# Designing a Minibinder for a Charged Helical Surface

The target was a DUF222 domain-containing protein from Pseudomonadota. The binder was a 76-residue protein whose segments are described here as helices 1 to 4 and the loops between them.

Target sequence: MTNTALELFCTRIVDAGRLTQDDVRELAREILPDGIMGRDEADLLLALDRAVADIHEGFSAFVTAEVVNFAVYGERPTGIITREMSAWLAASIAGRKGPTALGSRIAMEIVREAETSDETLIAFALKAKSALAKSLAKSLTENTADKTAACSTGRLPCAA

Starting binder sequence: SRRRRAERLRRAGFSSAADAHRAILDNSEEYREWRRERRRVREAGEETEELRRRFADQAVRFLDRADELLREYLSA

In silico complex, binder last:
Amino acid sequence: MTNTALELFCTRIVDAGRLTQDDVRELAREILPDGIMGRDEADLLLALDRAVADIHEGFSAFVTAEVVNFAVYGERPTGIITREMSAWLAASIAGRKGPTALGSRIAMEIVREAETSDETLIAFALKAKSALAKSLAKSLTENTADKTAACSTGRLPCAA
Amino acid sequence: SRRRRAERLRRAGFSSAADAHRAILDNSEEYREWRRERRRVREAGEETEELRRRFADQAVRFLDRADELLREYLSA
């Protein structure tokens, strides 16, 4: 069964060229109140991330949490990322042009969350992590010089 | 300015606002408890329509609170 409301939501965002905080609220409250319940919904959200450059940061958090939860716990056997699941995840996260920063982080989070993961996903996640790290290092060199602290998933300094 | 915000993010060790927003949520015990409880209820087959709506409303509140904290940090 196809989630028509999500398809219409995605079409609207692509046409607008921007995903706002209000759009994140609508997505979480009205469009996907149950989170992601099927692969088609994950595909659409990952494709939306690739298609739209101006995205409110709450979208990243929502999509990460829901895709990770679906991948690890939404299909049987739970906790295990099978070879078949790995193939789908790699294809959906990469799309035609390779993973975005969000996609790369989702791959890494799935591997961390699952009890076991097929080698295909682990290799994909490591390759994606390496590409993301290289891209970030290049950006830092081009923009400014003085950043040394690596922050993977750490908390903000307590000053926040 | 956009440059000033980017610099504050880098000083905190984040490559983007999205990474920082996610980190705020990942460090919230209440958010992690919410995720575990929703999963538990669903796996147990105990999710009523009222609980589903409550979980969705709570999700929005967590996302908004993290956004508020991030905006306050970036504007200080």

The chemical problem was a surface of mixed character. Acidic target residues such as Asp34, Glu57, Glu66 and Glu109 lay near basic ones such as Arg25, Arg29 and Arg105, with greasy Phe62 and small alanines among them. A binder therefore had to place opposite charges correctly while keeping its nonpolar side chains snug. The starting design already paired its Arg38 with target Glu66, its Asp57 with target Arg29 and its Asp64 with target Arg25.

All structures and effects described here were computed, not measured: the complexes were predicted, then scored at the binding interface. In each round, several mutations were made together on the best design so far, and a new design was carried forward only if it ranked better.

## Round 1: R3M, G13A, A20L and V60F

With R3M in helix 1, G13A in a loop, A20L in helix 2 and V60F in helix 4, predicted affinity fell sharply, so the starting design was kept. Only Val60 had a steady contact before, resting against target Arg25, Ala28 and Arg29. Afterward the model could not place the binder reliably, so no new contacts can be read. Phenylalanine's extra bulk may have suited that spot poorly, but the other three mutations cannot be excluded.

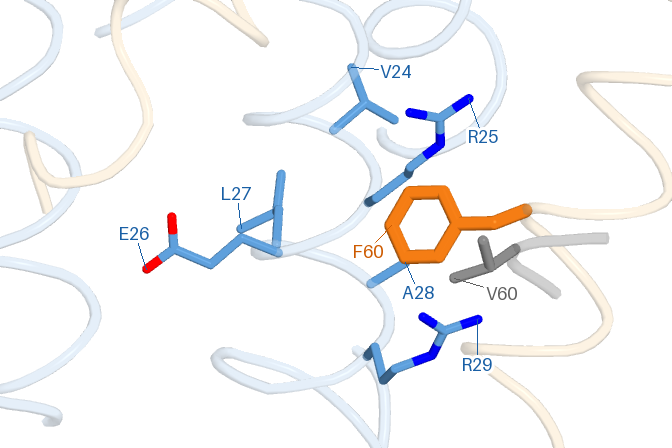
V60F laid onto the earlier design's pose, with the old side chain gray, the new one orange and target residues including Arg25, Ala28 and Arg29 blue. The close-ups each come from a single predicted structure, whose polar contacts are dashed; the text goes by what most predictions agree on, which may be fewer bonds.

## Round 2: R38Y, V60Y and D67Q

R38Y in helix 3, joined by V60Y and D67Q in helix 4, brought a large predicted decrease in affinity, and the best design so far stood. Arg38 had formed a salt bridge with target Glu66, while Asp67 hydrogen-bonded target His56 despite sitting near the like-charged Glu57. Val60 had touched Arg25, Ala28 and Arg29. No dependable pose remained. Since tyrosine carries no positive charge, losing the Glu66 pairing is one plausible cause.

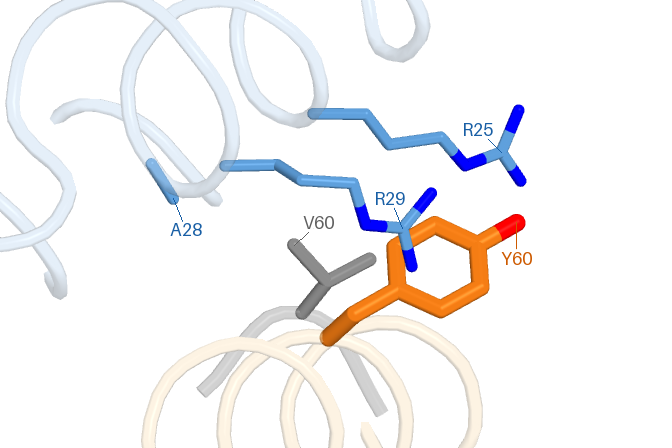
V60Y laid onto the earlier design's pose, beside target Arg25, Ala28 and Arg29.

## Round 3: F14H, S15G, R38K and A56S

Predicted affinity dropped steeply with F14H and S15G in a loop, R38K in helix 3 and A56S in helix 4; the starting design still led. Phe14 had made only slight contact with target Leu156, Ser15 had hydrogen-bonded Arg105, and Ala56 had rested on Pro33. The prediction gave no trustworthy placement. Glycine has no side chain to replace serine's hydrogen bond, a possible contributor. R38K kept the positive charge, so charge loss at 38 cannot explain this result.

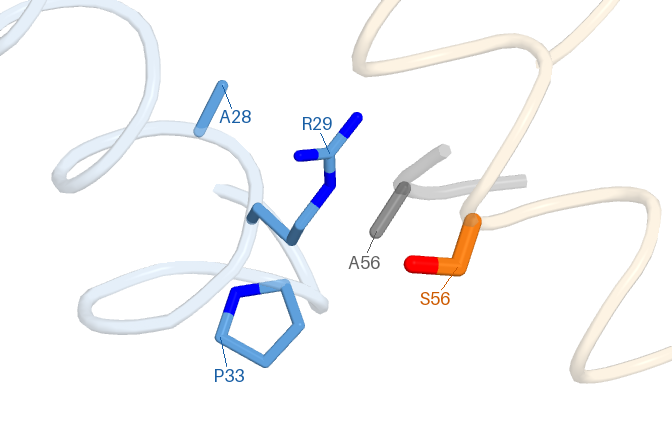
A56S laid onto the earlier design's pose, near target Ala28, Arg29 and Pro33.

## Round 4: R3A, R22Q, R35W and A59L

R3A in helix 1, R22Q in helix 2, R35W in helix 3 and A59L in helix 4 together increased predicted affinity, and this became the best design so far. Arg22 had paired with target Glu109 but sat near the like-charged Arg105; Gln22 instead rested on Arg105. Trp35 gained contacts with target Ala65, Val68, Asn69 and Glu113, including a hydrogen bond to Glu113. Leu59 reached Phe62, while Ala3 touched nothing steadily. The pose shifted, costing Val60 its Ala28 contact and Leu63 its Phe62 contact. Added nonpolar surface probably helped, though the round cannot separate Trp35 from Leu59.

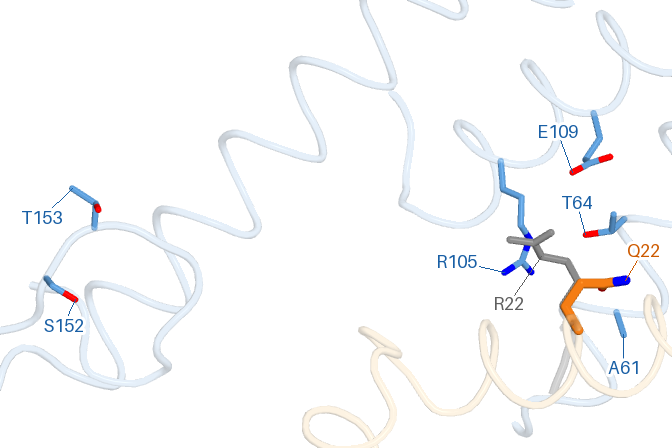
R22Q, with target Thr64, Arg105 and Glu109 among the residues drawn.

## Round 5: A18K, D19E, H21N and A56V

A18K, D19E and H21N in helix 2, with A56V in helix 4, sent predicted affinity far down, leaving the round 4 design in place. Ala18 had lightly touched target Glu57, Ser60 and Arg105; Asp19 had grazed Arg105, His21 had rested on Glu57, and Ala56 on Pro33. The new pose was too uncertain to interpret. Lysine could in principle have attracted Glu57, and D19E preserved its charge, so the contacts offer no clear reason.

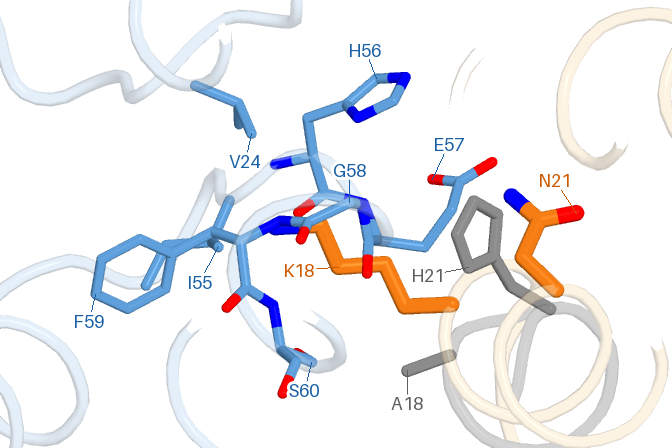
A18K and H21N laid onto the earlier design's pose, near target Glu57, Gly58 and Ser60.

## Round 6: R10Q, Q22M, L25E and L63Q

For R10Q in helix 1, Q22M and L25E in helix 2, and L63Q in helix 4, the predicted affinity decrease was again large, and the best design so far did not change. Arg10 had only brushed target Leu140, and Gln22 had rested on Arg105. Leu25 had lightly met Ala61, while Leu63 sat loosely among Val24, Gly58, Ala61 and Phe62. No reliable complex emerged. Putting polar or charged groups near nonpolar target residues, as L25E and L63Q did, may have been costly.

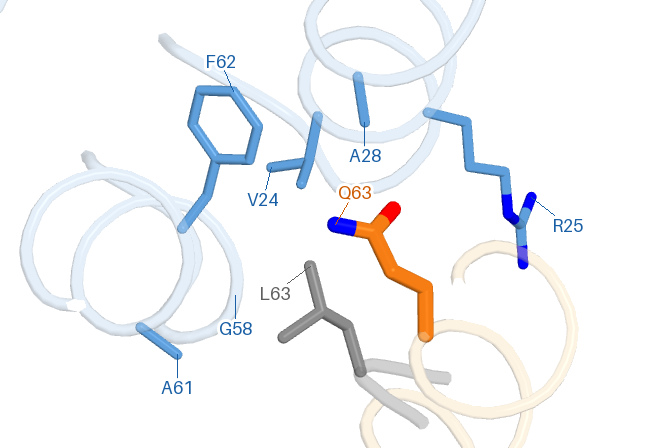
L63Q laid onto the earlier design's pose, near target Val24, Ala61 and Phe62.

## Round 7: S15W, V60Q and D67R

S15W in a loop, plus V60Q and D67R in helix 4, greatly lowered predicted affinity; the round 4 design remained ahead. Ser15 had made only slight contact with target Leu136. Val60 had touched Arg25 and Arg29, and Asp67 had hydrogen-bonded His56 while lying close to the like-charged Glu57. Confidence in the placement was lost. D67R removed the like-charge clash, so that change in charge does not account for the fall; the polar V60Q may have contributed.

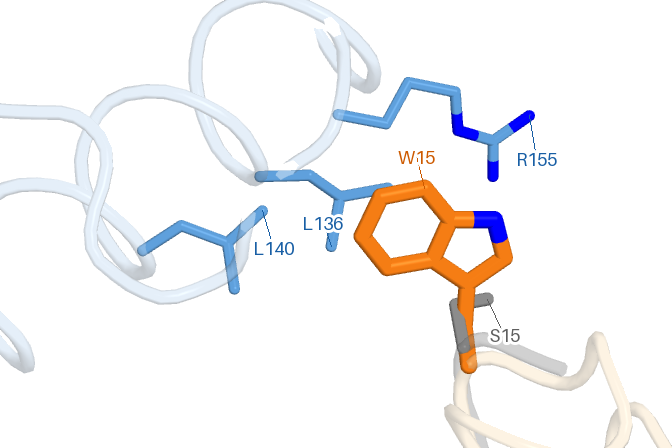
S15W laid onto the earlier design's pose, near target Leu136, Leu140 and Arg155.

## Round 8: R2E, R52N, D67S and E72R

Predicted affinity rose with R2E in helix 1 and R52N, D67S and E72R in helix 4, giving a new best design so far. Arg52 had formed a salt bridge with target Asp34; Asn52 kept contact through a hydrogen bond. Asp67 lost its hydrogen bond to His56, but Ser67 formed one with Glu57. Residues 2 and 72 had no steady contacts before or after. As the pose shifted, binder Arg42 also hydrogen-bonded Asn69. Replacing a negative charge beside Glu57 with a neutral serine is a reasonable partial explanation, not an isolated one.

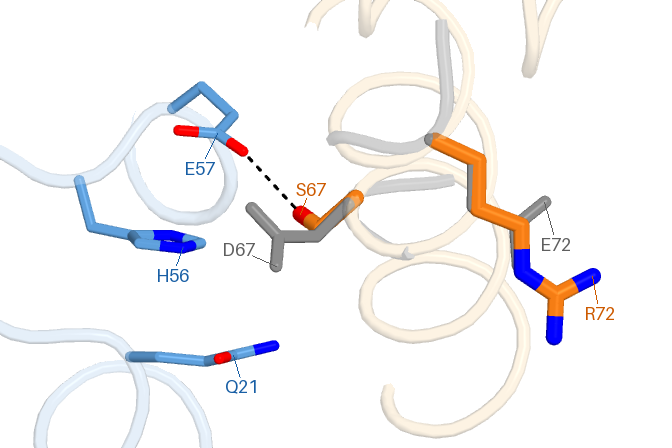
D67S and E72R, with target Gln21, His56 and Glu57 drawn.

## Round 9: W34L, R42Q, N52R and L69Q

W34L and R42Q in helix 3, with N52R and L69Q in helix 4, left predicted affinity about level, so the round 8 design was retained. Gln42 lost Arg42's hydrogen bond to target Asn69, while Arg52 restored the salt bridge with Asp34 in place of Asn52's hydrogen bond. Residues 34 and 69 had no steady contacts. In the shifted pose, Trp35 left Val68 and Glu113 for Glu66, while Arg39 paired with Glu113 and Arg38 hydrogen-bonded the backbone of Asp34. These gains and losses may have roughly balanced.

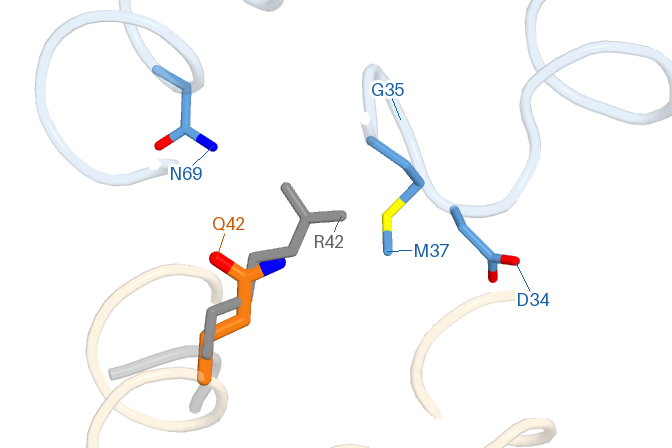
R42Q, near target Asp34, Met37 and Asn69.

## Round 10: S15Y, A17H, Q22Y and D57I

With S15Y in a loop, A17H and Q22Y in helix 2, and D57I in helix 4, predicted affinity fell plainly, and the round 8 design stayed best. Tyr15 gained contact with target Leu136, and Tyr22 touched Thr64, Arg105 and Glu109, with a hydrogen bond to Glu109. His17 still met Glu57 only lightly. Ile57, however, lost Asp57's salt bridge with Arg29, and the shifted pose lost Arg42's hydrogen bond to Asn69. Removing the negative charge opposite Arg29 probably outweighed some of the new contacts.

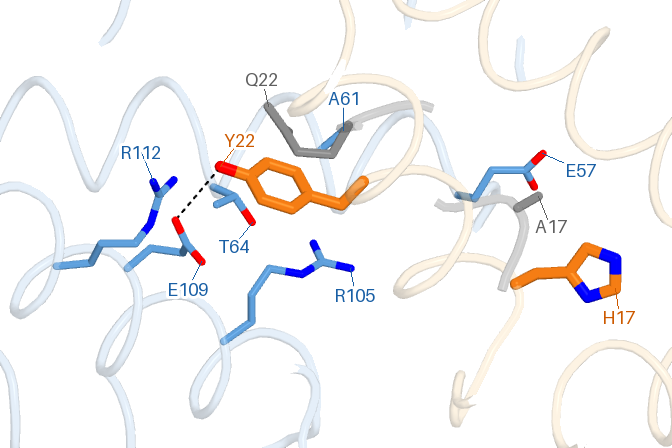
Q22Y and A17H, with target Glu57, Arg105 and Glu109 among the residues drawn.

## Round 11: R5D, A17R and W34Y

R5D in helix 1, A17R in helix 2 and W34Y in helix 3 raised predicted affinity, so their combination became the best design so far. Ala17 had only grazed target Glu57; Arg17 lay against it and formed a salt bridge. Residues 5 and 34 made no steady contacts before or after. The pose also moved: Trp35 exchanged Val68 and Glu113 for Glu66, and Arg39 hydrogen-bonded Asn69. The new opposite-charge pairing at 17 is the likeliest direct contribution, though not a proven sole cause.

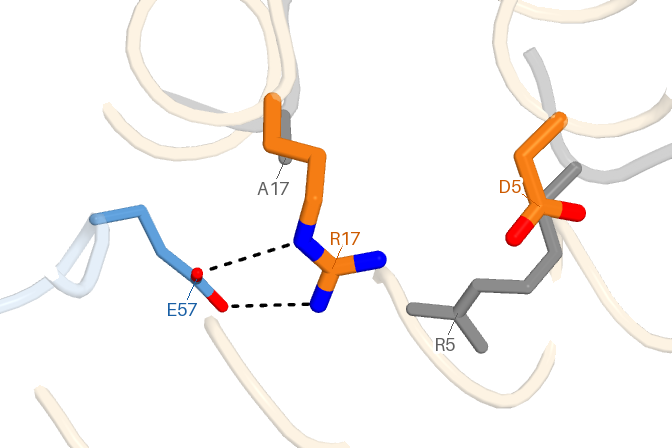
A17R and R5D, with target Glu57 drawn.

## Round 12: Y31F, R39S and D57Q

Y31F and R39S in helix 3, with D57Q in helix 4, caused a steep predicted loss of affinity; the round 11 design held its place. Tyr31 had only lightly touched target Ala61 and Ala65. Arg39 had hydrogen-bonded Asn69 and rested on Tyr73, and Asp57 had paired with Arg29. The model settled on no dependable arrangement. Serine is much shorter than arginine, and glutamine lacks aspartate's charge, so either substitution could have weakened the interface.

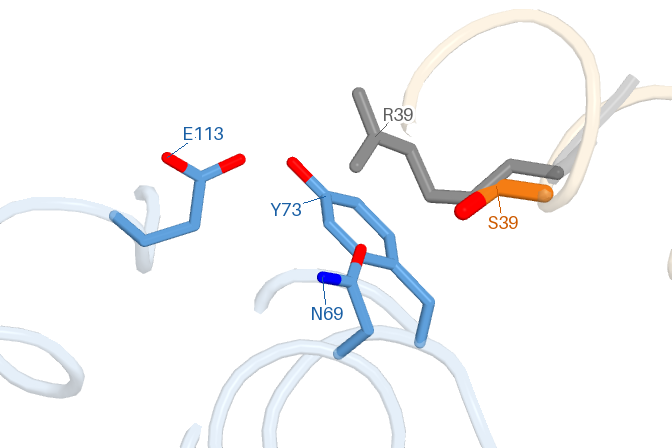
R39S laid onto the earlier design's pose, near target Asn69, Tyr73 and Glu113.

## Round 13: E7A, R38F, D64S and L70S

E7A in helix 1, R38F in helix 3, and D64S and L70S in helix 4 drove predicted affinity sharply lower, and the best design so far was unchanged. Glu7 had no steady target contact, and Leu70 only skimmed Glu57. Arg38 had a salt bridge with Glu66; Asp64 had one with Arg25 and a hydrogen bond to Gln21. The resulting placement could not be trusted. Two charged partners were replaced by uncharged residues, which plausibly hurt.

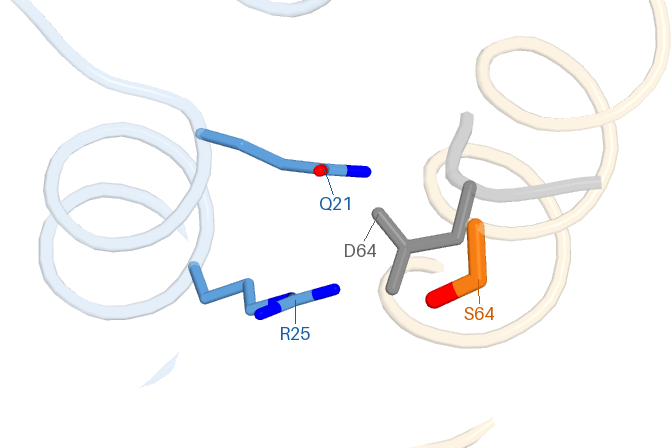
D64S laid onto the earlier design's pose, beside target Gln21 and Arg25.

## Round 14: D19E, L25E, R39V and A56S

The combination of D19E and L25E in helix 2, R39V in helix 3 and A56S in helix 4 yielded a much lower predicted affinity, so the round 11 design carried on. Asp19 had formed a salt bridge with target Arg105, and Arg39 had contacted Asn69 and Tyr73. Leu25 had brushed Ala61, and Ala56 had lightly touched Ala28, Arg29 and Pro33. No pose could be assigned with confidence. Valine cannot replace arginine's hydrogen bond to Asn69, one likely weakness among several changes.

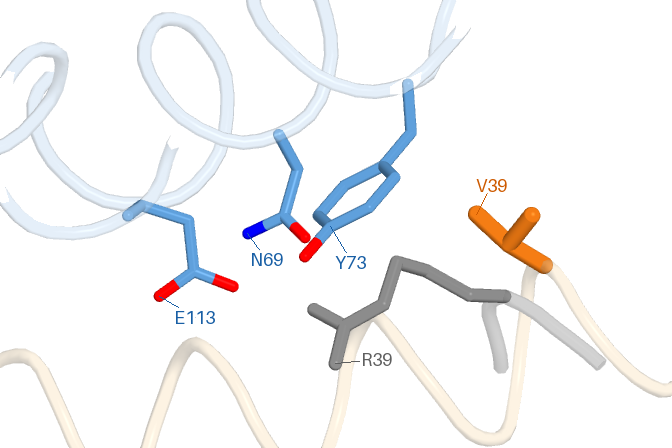
R39V laid onto the earlier design's pose, near target Asn69, Tyr73 and Glu113.

## Round 15: R42H, A56D and D57E

Predicted affinity fell heavily with R42H in helix 3 and A56D and D57E in helix 4, leaving the best design so far as it was. Arg42 had hydrogen-bonded the backbone of target Asp34 and touched Met37; His42 moved to Tyr73, hydrogen-bonding its backbone. Asp56 rested on Pro33 but came near the like-charged Glu66. Glu57 kept the salt bridge with Arg29. Elsewhere, Ala18, Trp35 and Arg39 lost contacts with Glu57, Glu66 and Asn69, respectively. The added negative charge at 56 may have contributed.

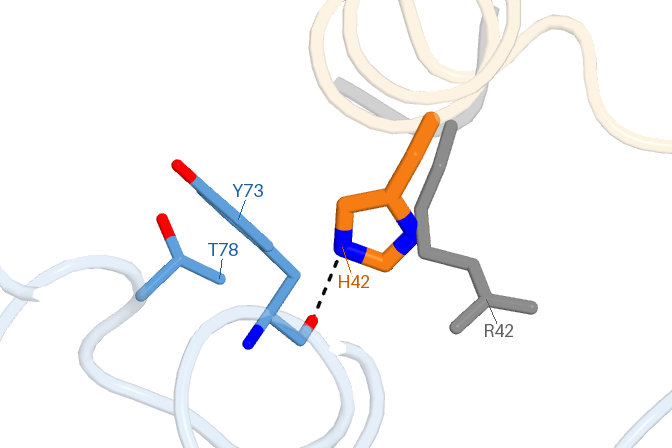
R42H, with the old binder laid onto the new pose, near target Tyr73 and Thr78.

## Round 16: R42Y, V60Y and L70N

R42Y in helix 3, with V60Y and L70N in helix 4, produced a large drop in predicted affinity, and the round 11 design was kept. Tyr42 lost Arg42's contacts with target Asp34 and Met37. Tyr60 still touched Arg25 but no longer rested on Arg29. Asn70 gained a hydrogen bond to Glu57, while Ser15 and Ala56 gained contacts with Leu136 and Pro33. Those additions did not compensate; losing the positively charged Arg42 is a plausible reason.

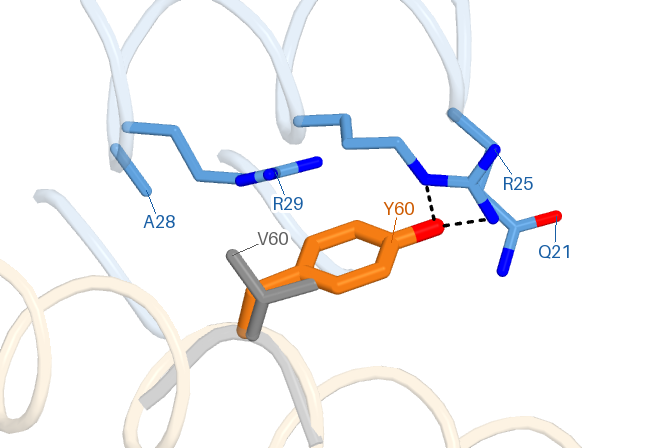
V60Y, near target Gln21, Arg25, Ala28 and Arg29.

## The overall best design

The round 11 design finished as the overall best, with a far higher predicted affinity than the starting design and a confidently predicted interface.

Final binder sequence: SEARDAERLRRAGFSSRADAHQAILDNSEEYREYWRERRRVREAGEETEELNRRFADQLVRFLDRASELLRRYLSA

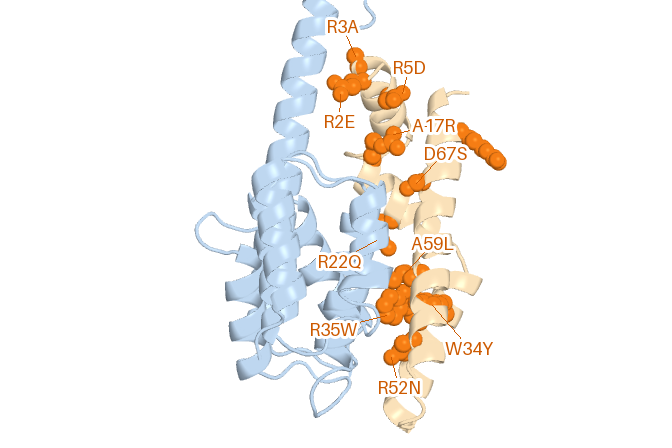
The whole final complex, with the target pale blue, the binder pale orange and side chains that differ from the start shown as orange spheres.

## What this target wants from a binder

The predictions favor a binder that matches the target's charges position by position. Arg17 faces Glu57, Asp19 faces Arg105, Arg38 faces Glu66, Asp57 faces Arg29, and Asp64 faces Arg25. Charge alone was not enough: designs containing D19E, R38K or D57E all fared far worse, though always alongside other mutations. Arg39 and Arg42 also look valuable for reaching Asn69, Tyr73 and the Asp34 region, although a design with R42Q held level.

Between these polar contacts, the predictions favor nonpolar side chains: Trp35 near Ala65, Leu59 and Leu63 against Phe62, and a modest valine at 60. Every design with phenylalanine, tyrosine or glutamine at 60 did far worse. Small Ala56 is also the safer choice, since serine, valine and aspartate all appeared in strongly disfavored designs.

Neutral polar residues suit positions 22, 52 and 67, although Arg52 was also tolerated in a design that held level. The main things to avoid are uncharged replacements at the paired positions, polar groups at 25 or 63, and extra negative charge near Glu57 or Glu66. Because mutations were tested in groups, these are guides for choosing single-mutation tests, not settled rules.